# Mutations in an antibody Fv against a DUF3168 protein

The target is a DUF3168 domain-containing protein from Veillonellaceae, possibly a single domain of it. Its site spans two helical stretches and nearby loops.

Target sequence: MKIKTIPFNAVQKAFYKLLSEGQTAPVYDRIPAGDEEMPYIWLGEFHGVPVEDNKTHTVHRISQQIDIWSNQPGKKEVNEILNDVATLVRHYQLPLEGFKQVGDAHISLYQAIGERYEDKTSAYHGIMMIEYTIEEID

Starting Fv: VH: QVQLQQSGPRLVRPSQTLSLTCAISGDSISENIAHWNWIRQSPSRGLEWLGYTRYMYDWRNDYAVSVKSRITVNPDTSRNQFTLQLNSVTPEDTALYYCARHEPLKKREYWGQGTLVTVSS VL: QSALTQPASVSGSPGQSITISCTGTSSDVGKNYSISWYQQHPDKAPKVLLYYDDERASGVSSRFSGSKSGNTASLTISGLQAEDQADYHCSSKTRGEWGVFGGGTKLTVL

Modelled complex:
Amino acid sequence: MKIKTIPFNAVQKAFYKLLSEGQTAPVYDRIPAGDEEMPYIWLGEFHGVPVEDNKTHTVHRISQQIDIWSNQPGKKEVNEILNDVATLVRHYQLPLEGFKQVGDAHISLYQAIGERYEDKTSAYHGIMMIEYTIEEID
Amino acid sequence: QVQLQQSGPRLVRPSQTLSLTCAISGDSISENIAHWNWIRQSPSRGLEWLGYTRYMYDWRNDYAVSVKSRITVNPDTSRNQFTLQLNSVTPEDTALYYCARHEPLKKREYWGQGTLVTVSS
Amino acid sequence: QSALTQPASVSGSPGQSITISCTGTSSDVGKNYSISWYQQHPDKAPKVLLYYDDERASGVSSRFSGSKSGNTASLTISGLQAEDQADYHCSSKTRGEWGVFGGGTKLTVL
Repeated sequence: MKIKTIPFNAVQKAFYKLLSEGQTAPVYDRIPAGDEEMPYIWLGEFHGVPVEDNKTHTVHRISQQIDIWSNQPGKKEVNEILNDVATLVRHYQLPLEGFKQVGDAHISLYQAIGERYEDKTSAYHGIMMIEYTIEEID
Repeated sequence: QVQLQQSGPRLVRPSQTLSLTCAISGDSISENIAHWNWIRQSPSRGLEWLGYTRYMYDWRNDYAVSVKSRITVNPDTSRNQFTLQLNSVTPEDTALYYCARHEPLKKREYWGQGTLVTVSS
Repeated sequence: QSALTQPASVSGSPGQSITISCTGTSSDVGKNYSISWYQQHPDKAPKVLLYYDDERASGVSSRFSGSKSGNTASLTISGLQAEDQADYHCSSKTRGEWGVFGGGTKLTVL
């Protein structure tokens, strides 16, 4: 079995498009420089593995971490952004180039936790892990 | 296909509330992820976005800063329509008003036909 | 002012190519903002031509193309036709909502 391409860029671009266009919090595919206002979404860790394929096409199982930051008091804002993301991934197929999504998105983890910094300010951190099966095209 | 049909009065007195309705056919206001917008156009200011309501898992609104204190956009799911209310109008609010549907991940928009509203005594 | 600046008018002959510019600040045209382009014929609602600086809307001819460099976005219309005579507007958008519109450009096809 041959892997023709690795889906890292295709998935990153597709998630960036989905989240940047579909909801209102700013989306970064890199750690923000520190001058952006909260809330943020960061496209966090990406994992992918090839799956035992058919004769003609490589299938990949991928996992994308989504990190959400809010400096509002309490978890309401971070929870709202988590719900927006969940709704988008359930409603839309990933807009992939060179690959197609097989089946539905699977959210394997969602969490919101408080973070406290040394200067005694705080923020809320939302974490979501989203899994897909994708197939290489041609 | 999706159509947006506008209705509402064409003449409003200063200090009153401007109210317009946008009725939707060929789509459900609550069954798709979409932004339901109001935009106006005047010779002096050109095109000006006013605000929207949107449905995902709940209804949320956002409004242009210039009108935020005076504007409300409301969905009406039972009639499959959405409304604009703009309070305390002045002659500067005279414009051609449009409603528009935008679905962020689709490269397509639907616009109403426009309603010319004159604010005058 | 942070308004998007467009030329008031441009003209061209059938078959030629023309370019309409849209210039703003980094807060209007920069990395986190995208430019959409609209065509508006007299007495008609605007019709979207391009999203996200250079992506054609559904059903729009490949004669329409876009680009963005620095704080300037451009709409290029190739192979001008008589029906291209219209007003053209740029709009900055972030996260699926409008920010500002340009002042509009009247295109005359001679």

All structures and binding effects described here come from calculation, not experiment. Residues are numbered sequentially along each chain, rather than by an antibody convention, and each variant is compared with the template, the best design so far.

## Tyrosine in place of heavy-chain Pro104, tryptophan in place of heavy-chain Leu105

Pro104 rests on target Gly22, and Leu105 on target Lys17, Leu18, Glu21 and Tyr92. How do two large aromatics fare here?

Prediction: The variant ranks lower. Its pose is uncertain, so crowding is only a possible explanation, and neither mutation can be singled out.

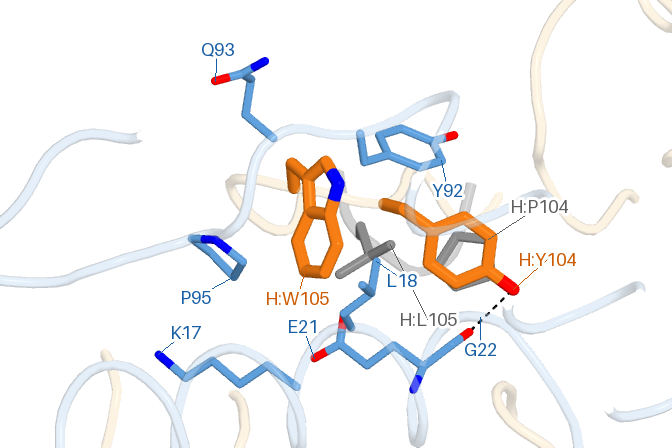
Heavy-chain Tyr104 and Trp105 (orange) replace proline and leucine (gray) near target Lys17, Glu21, Gly22 and Tyr92 (blue). Throughout, dashed lines are the polar contacts of just the one model drawn; the text goes by what most predictions agree on, which may be fewer bonds.

## Aspartate in place of light-chain Arg95

Arg95 lies against target Thr24 and Pro26 and hydrogen-bonds to the Thr24 backbone. What does reversing its charge do?

Prediction: The calculation disfavors it and yields no reliable pose. Aspartate is short and cannot donate that hydrogen bond, which may explain the loss.

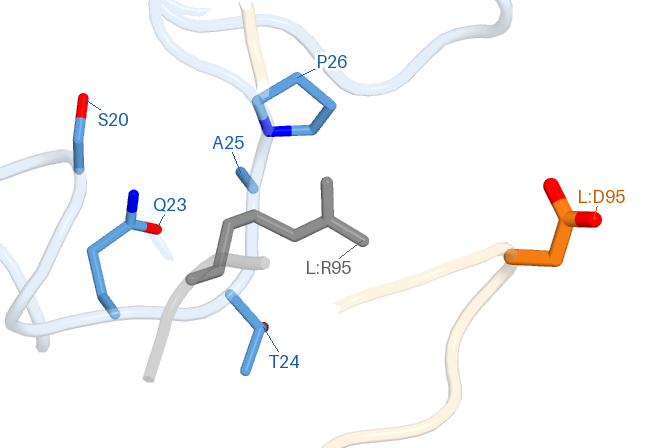
Light-chain Asp95 is overlaid on the template's pose near target Thr24 and Pro26.

## Leucine in place of light-chain Ser34

Ser34 has no consistent contact with the target. What happens with a larger, nonpolar side chain?

Prediction: This variant is predicted to bind better and becomes the template. Leu34 reaches target Ser20, light-chain Asn32 meets target Tyr28, and light-chain Lys93 hydrogen-bonds to the target backbone at Ser20 and Gln23. Leucine probably fills a gap and helps seat the neighboring loops.

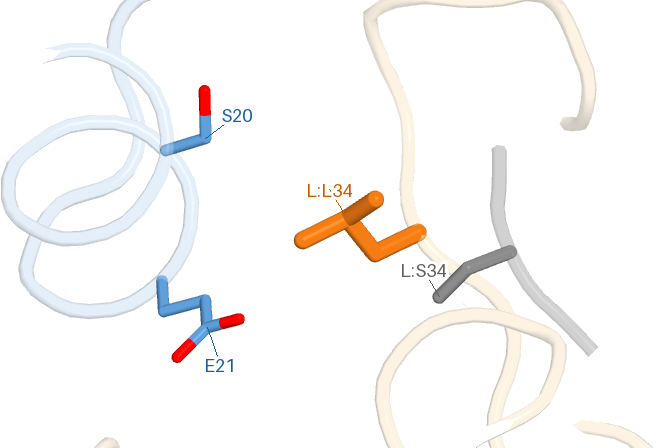
Light-chain Leu34 replaces serine beside target Ser20 and Glu21.

## Asparagine in place of heavy-chain Arg60, phenylalanine in place of light-chain Leu34

Arg60 touches target Glu80 and forms a salt bridge with target Asp84, while Leu34 touches target Ser20. How do an amide and an aromatic ring compare?

Prediction: The predicted effect is negative, and the Fv cannot be placed with confidence. Either the missing charge or the ring's bulk could be responsible.

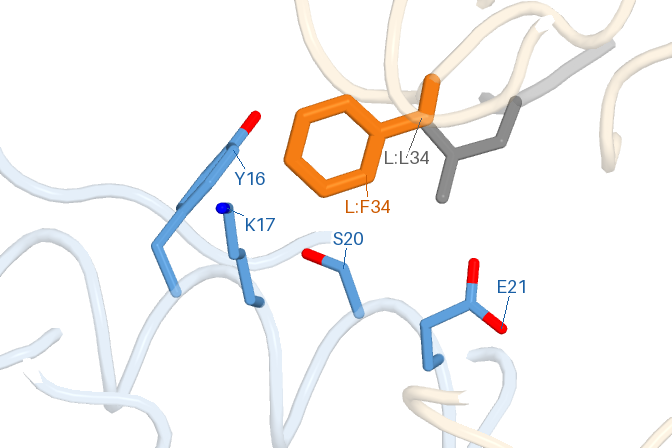
Light-chain Phe34 replaces leucine near target Tyr16, Lys17, Ser20 and Glu21.

## Arginine in place of light-chain Trp98

Trp98 sits against target Gln23 and Thr24. What follows when a flexible, charged side chain replaces it?

Prediction: The variant ranks far higher and is the new template. Arg98 has no lasting target contact, and the light chain loses contacts with target Ser20 and Tyr28. Heavy-chain Tyr57, however, gains hydrogen bonds to target Asp84 and the Glu80 backbone. The benefit may be indirect, since the local contacts do not explain it.

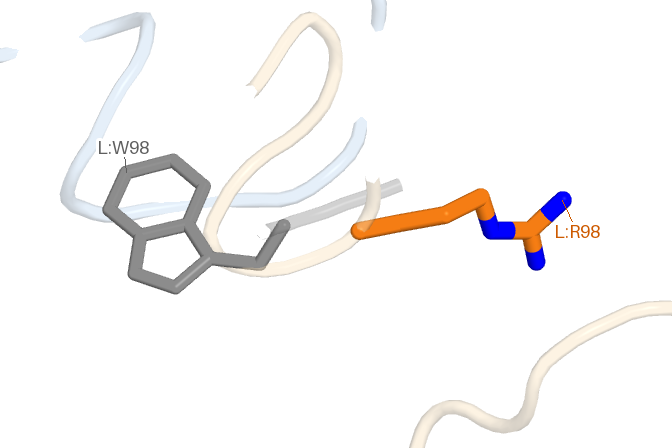
Light-chain Arg98 is shown with the earlier binder overlaid on the new pose and no target residue close enough to draw.

## Threonine in place of light-chain Glu55

Glu55 forms a salt bridge with target Lys17 but also lies near the like-charged target Glu97. What is the net effect of removing its charge?

Prediction: Binding is predicted to be much weaker. Thr55 makes no steady contact, suggesting that the salt bridge outweighs any repulsion.

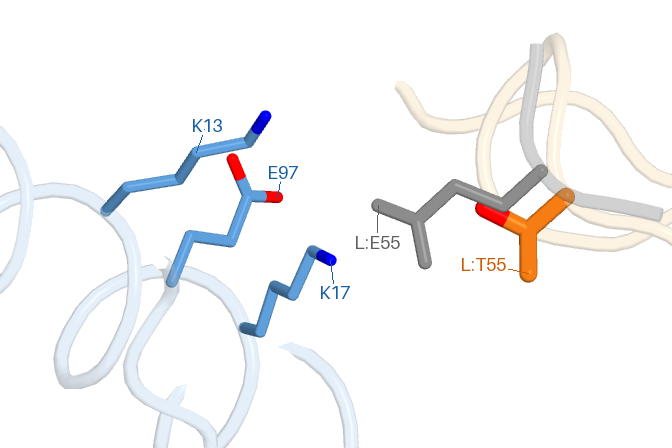
Light-chain Thr55 replaces glutamate near target Lys13, Lys17 and Glu97.

## Threonine in place of heavy-chain Met56

Met56 lies across target Asp84, Thr87 and Leu88. Does a shorter side chain matter?

Prediction: The ranking is essentially unchanged, and the template keeps methionine. Thr56 only grazes target Gly22 and Leu88. Heavy-chain Ile33 gains contact with target Tyr92, while heavy-chain Tyr57 loses its bond to the target Glu80 backbone, so gains and losses may cancel.

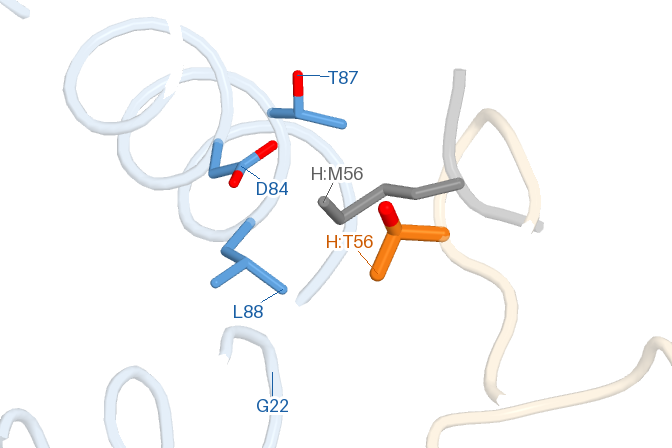
Heavy-chain Thr56 replaces methionine near target Gly22, Asp84, Thr87 and Leu88.

## Glutamine in place of light-chain Tyr52

Tyr52 presses against target Lys17 and Glu21 and hydrogen-bonds to the latter. How does glutamine compare?

Prediction: It is strongly disfavored by the calculation. Gln52 touches both residues but lacks the hydrogen bond, and the backbone of heavy-chain Leu105 also loses its bond to target Glu21. Tyrosine's broad ring and hydroxyl probably fit this charged pair better.

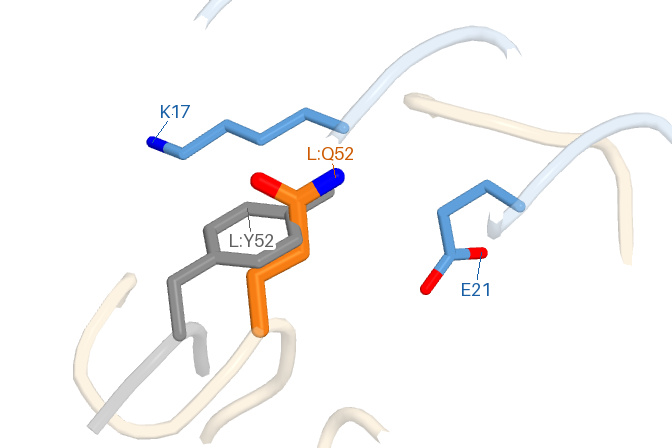
Light-chain Gln52 replaces tyrosine beside target Lys17 and Glu21.

## Glycine in place of heavy-chain Asn32, lysine in place of light-chain Gly96

Asn32 has no regular target contact, whereas Gly96 shares a backbone-to-backbone hydrogen bond with target Ser20. What do these mutations do together?

Prediction: The variant ranks far lower. Gly32 brushes target His91, Lys96 holds no contact, and the pose shifts, breaking the hydrogen bond between heavy-chain Glu103 and target Tyr92. Adding or removing a glycine can reshape a loop, so either mutation could be the cause.

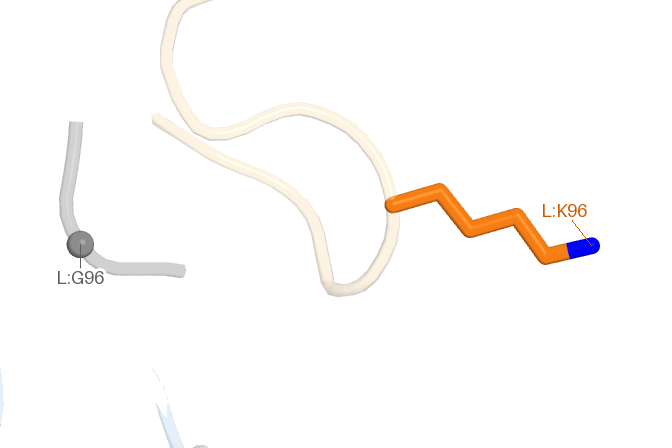
Light-chain Lys96 appears with the earlier binder superimposed on the new pose and no target residue in drawing range.

## Glycine in place of light-chain Lys31, threonine in place of light-chain Glu55

Lys31 only skims target Tyr16, and Glu55 pairs with target Lys17 near target Glu97. What if both charges go?

Prediction: The predicted effect is strongly negative. Neither new residue keeps a steady contact. Thr55 alone already carries a large penalty, so the lost salt bridge likely suffices, leaving glycine's effect unknown.

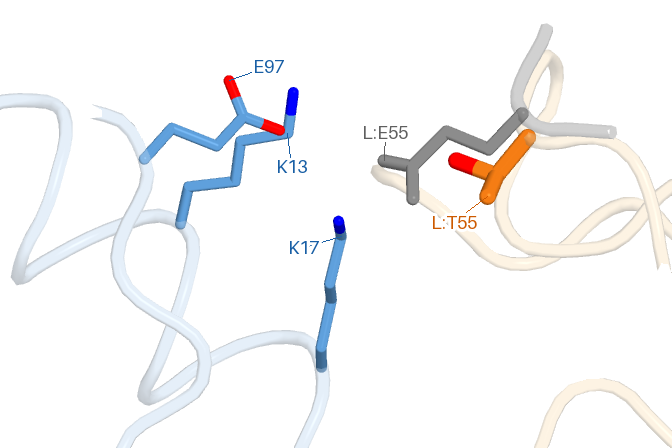
Light-chain Thr55 is shown in place of glutamate with target Lys13, Lys17 and Glu97.

## Threonine in place of heavy-chain Leu105

Leu105 nestles among target Lys17, Leu18, Tyr92 and Pro95, and its backbone hydrogen-bonds to target Glu21. How does a smaller, polar residue fare?

Prediction: This variant is predicted to bind far worse. Thr105 keeps the backbone bond but packs only against target Leu18, probably leaving a largely nonpolar pocket underfilled.

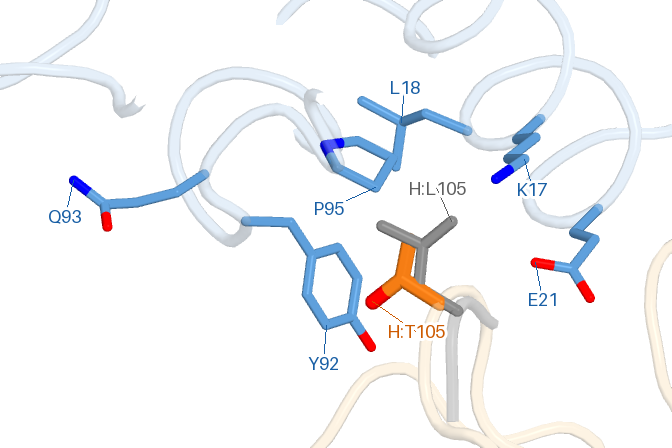
Heavy-chain Thr105 replaces leucine among target Lys17, Leu18, Tyr92 and Pro95.

## Phenylalanine in place of heavy-chain Leu105

Leu105 has the same four packing partners and its backbone bond to target Glu21. What about a larger nonpolar residue?

Prediction: Phenylalanine ranks lower than leucine. It touches target Lys17, Leu18, Glu21 and Pro95, but loses target Tyr92 and the backbone bond. The pose shifts, and heavy-chain Arg54 gives up its salt bridge with target Asp84. The ring seems to fit only by displacing the Fv.

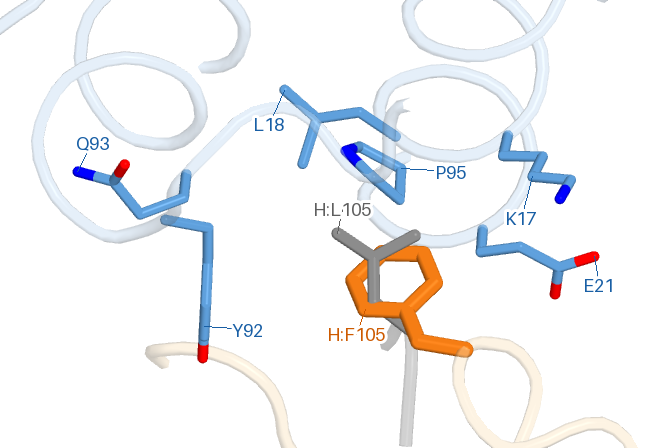
Heavy-chain Phe105 replaces leucine among target Lys17, Leu18, Glu21 and Pro95.

## Alanine in place of heavy-chain His35, tryptophan in place of light-chain Arg98

His35 lightly touches target Glu21 and Gly22, and Arg98 has no stable contact. What comes of trimming the first and restoring tryptophan at the second?

Prediction: The pair is favored by the calculation, and both enter the template. Ala35 makes no steady contact, while Trp98 rests on target Gly22. In a shifted pose, heavy-chain Ile33 gains target Thr87 and Tyr92, heavy-chain Arg54 trades target Asp84 for the Gly22 backbone, and heavy-chain Tyr57 loses its hydrogen bonds.

Only Ala35 separates this variant from the lower-ranked earlier template with light-chain Leu34 and Trp98. Alanine therefore appears helpful alongside tryptophan, perhaps by making room for the new pose.

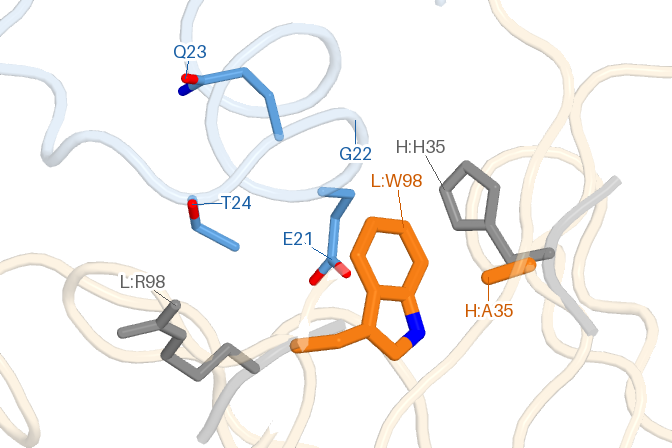
Heavy-chain Ala35 and light-chain Trp98 appear near target Glu21 through Thr24, with the earlier binder overlaid on the new pose.

## Glutamate in place of heavy-chain Arg60, serine in place of light-chain Gly96

Arg60 forms a salt bridge with target Asp84, and Gly96 just reaches target Thr24. How does a charge reversal fare alongside a small added side chain?

Prediction: Much weaker binding is predicted. Glu60 puts a negative charge beside target Asp84, and Ser96 has no consistent contact. Repulsion is a plausible cause, though losing glycine may also matter.

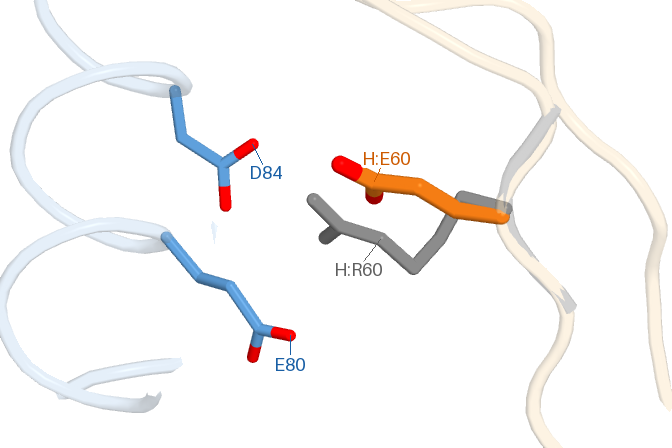
Heavy-chain Glu60 replaces arginine near target Glu80 and Asp84.

## Leucine in place of heavy-chain Met56, lysine in place of light-chain Tyr52

Met56 covers target Asp84, Thr87 and Leu88, while Tyr52 lies on target Lys17 and Glu21. What do a branched side chain and a new charge bring?

Prediction: The calculation strongly disfavors the pair. The pose shifts, though Leu56 keeps methionine's partners. Lys52 forms a salt bridge with target Glu21 but sits near the positive target Lys17. That repulsion and the missing ring are likely contributors, although neither mutation is tested alone.

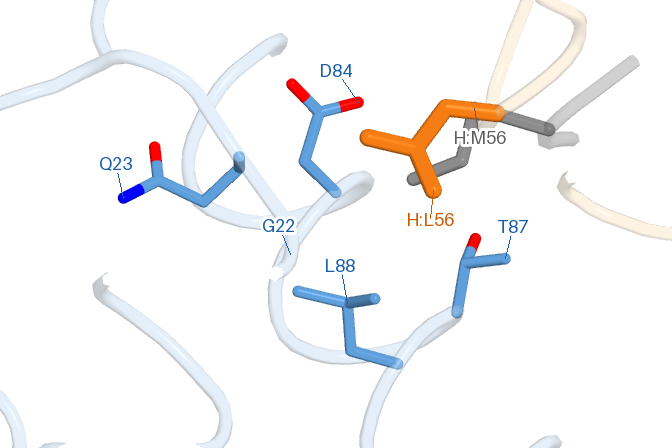
Heavy-chain Leu56 replaces methionine beside target Asp84, Thr87 and Leu88.

## Glutamate in place of light-chain Lys93

Lys93 engages target Glu21 through packing, a salt bridge and a hydrogen bond to its backbone. What does the opposite charge do?

Prediction: The variant ranks far below the template. Glu93 faces target Glu21 with a like charge, and light-chain Asn32 and Tyr33 lose contacts with target Tyr28 and Thr24, respectively. Turning attraction into repulsion probably explains the drop.

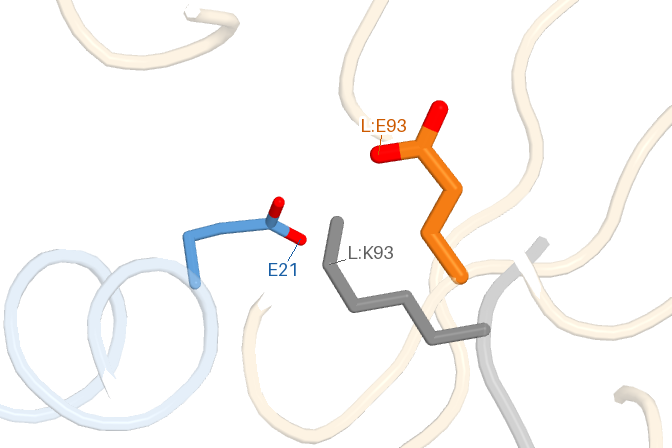
Light-chain Glu93 appears near target Glu21, with the earlier binder overlaid on the new pose.

## The resulting design

The best design has alanine in place of heavy-chain His35 and leucine in place of light-chain Ser34, with light-chain Trp98 back as it began. It is predicted to bind far more tightly than the starting Fv, and its interface is modelled with confidence.

Sequence: VH: QVQLQQSGPRLVRPSQTLSLTCAISGDSISENIAAWNWIRQSPSRGLEWLGYTRYMYDWRNDYAVSVKSRITVNPDTSRNQFTLQLNSVTPEDTALYYCARHEPLKKREYWGQGTLVTVSS VL: QSALTQPASVSGSPGQSITISCTGTSSDVGKNYLISWYQQHPDKAPKVLLYYDDERASGVSSRFSGSKSGNTASLTISGLQAEDQADYHCSSKTRGEWGVFGGGTKLTVL

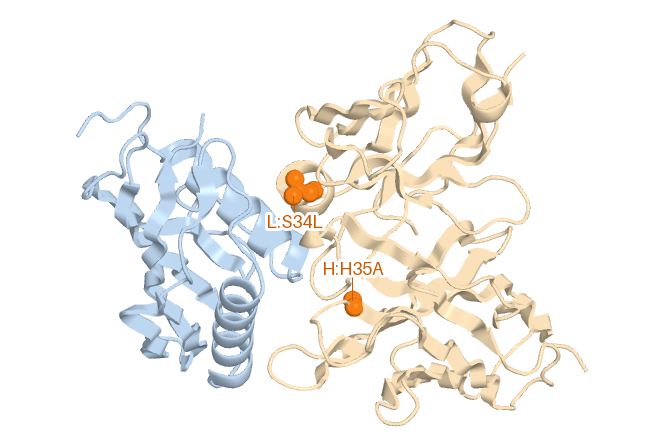
The whole complex shows the target in pale blue and the binder in pale orange, with heavy-chain Ala35 and light-chain Leu34 as orange spheres.

## What this target wants from a binder

The clearest preferences center on target Lys17 and Glu21. The predictions favor an acid at light-chain 55 to pair with the lysine, a base at light-chain 93 to pair with the glutamate, and tyrosine at light-chain 52 lying across both. They also favor a medium-sized nonpolar side chain, leucine, at heavy-chain 105 and light-chain 34.

Nearby, they favor arginine at light-chain 95 and a small residue at heavy-chain 35 when light-chain 98 is tryptophan. With heavy-chain His35 present, arginine is preferred at light-chain 98. Keeping heavy-chain Arg60 opposite target Asp84 and keeping light-chain Gly96 are supported only by paired mutations, while heavy-chain 56 tolerates threonine.

The predictions argue against removing or reversing the paired charges, giving up the tyrosine at light-chain 52, and putting either a small polar residue or a bulky aromatic at heavy-chain 105.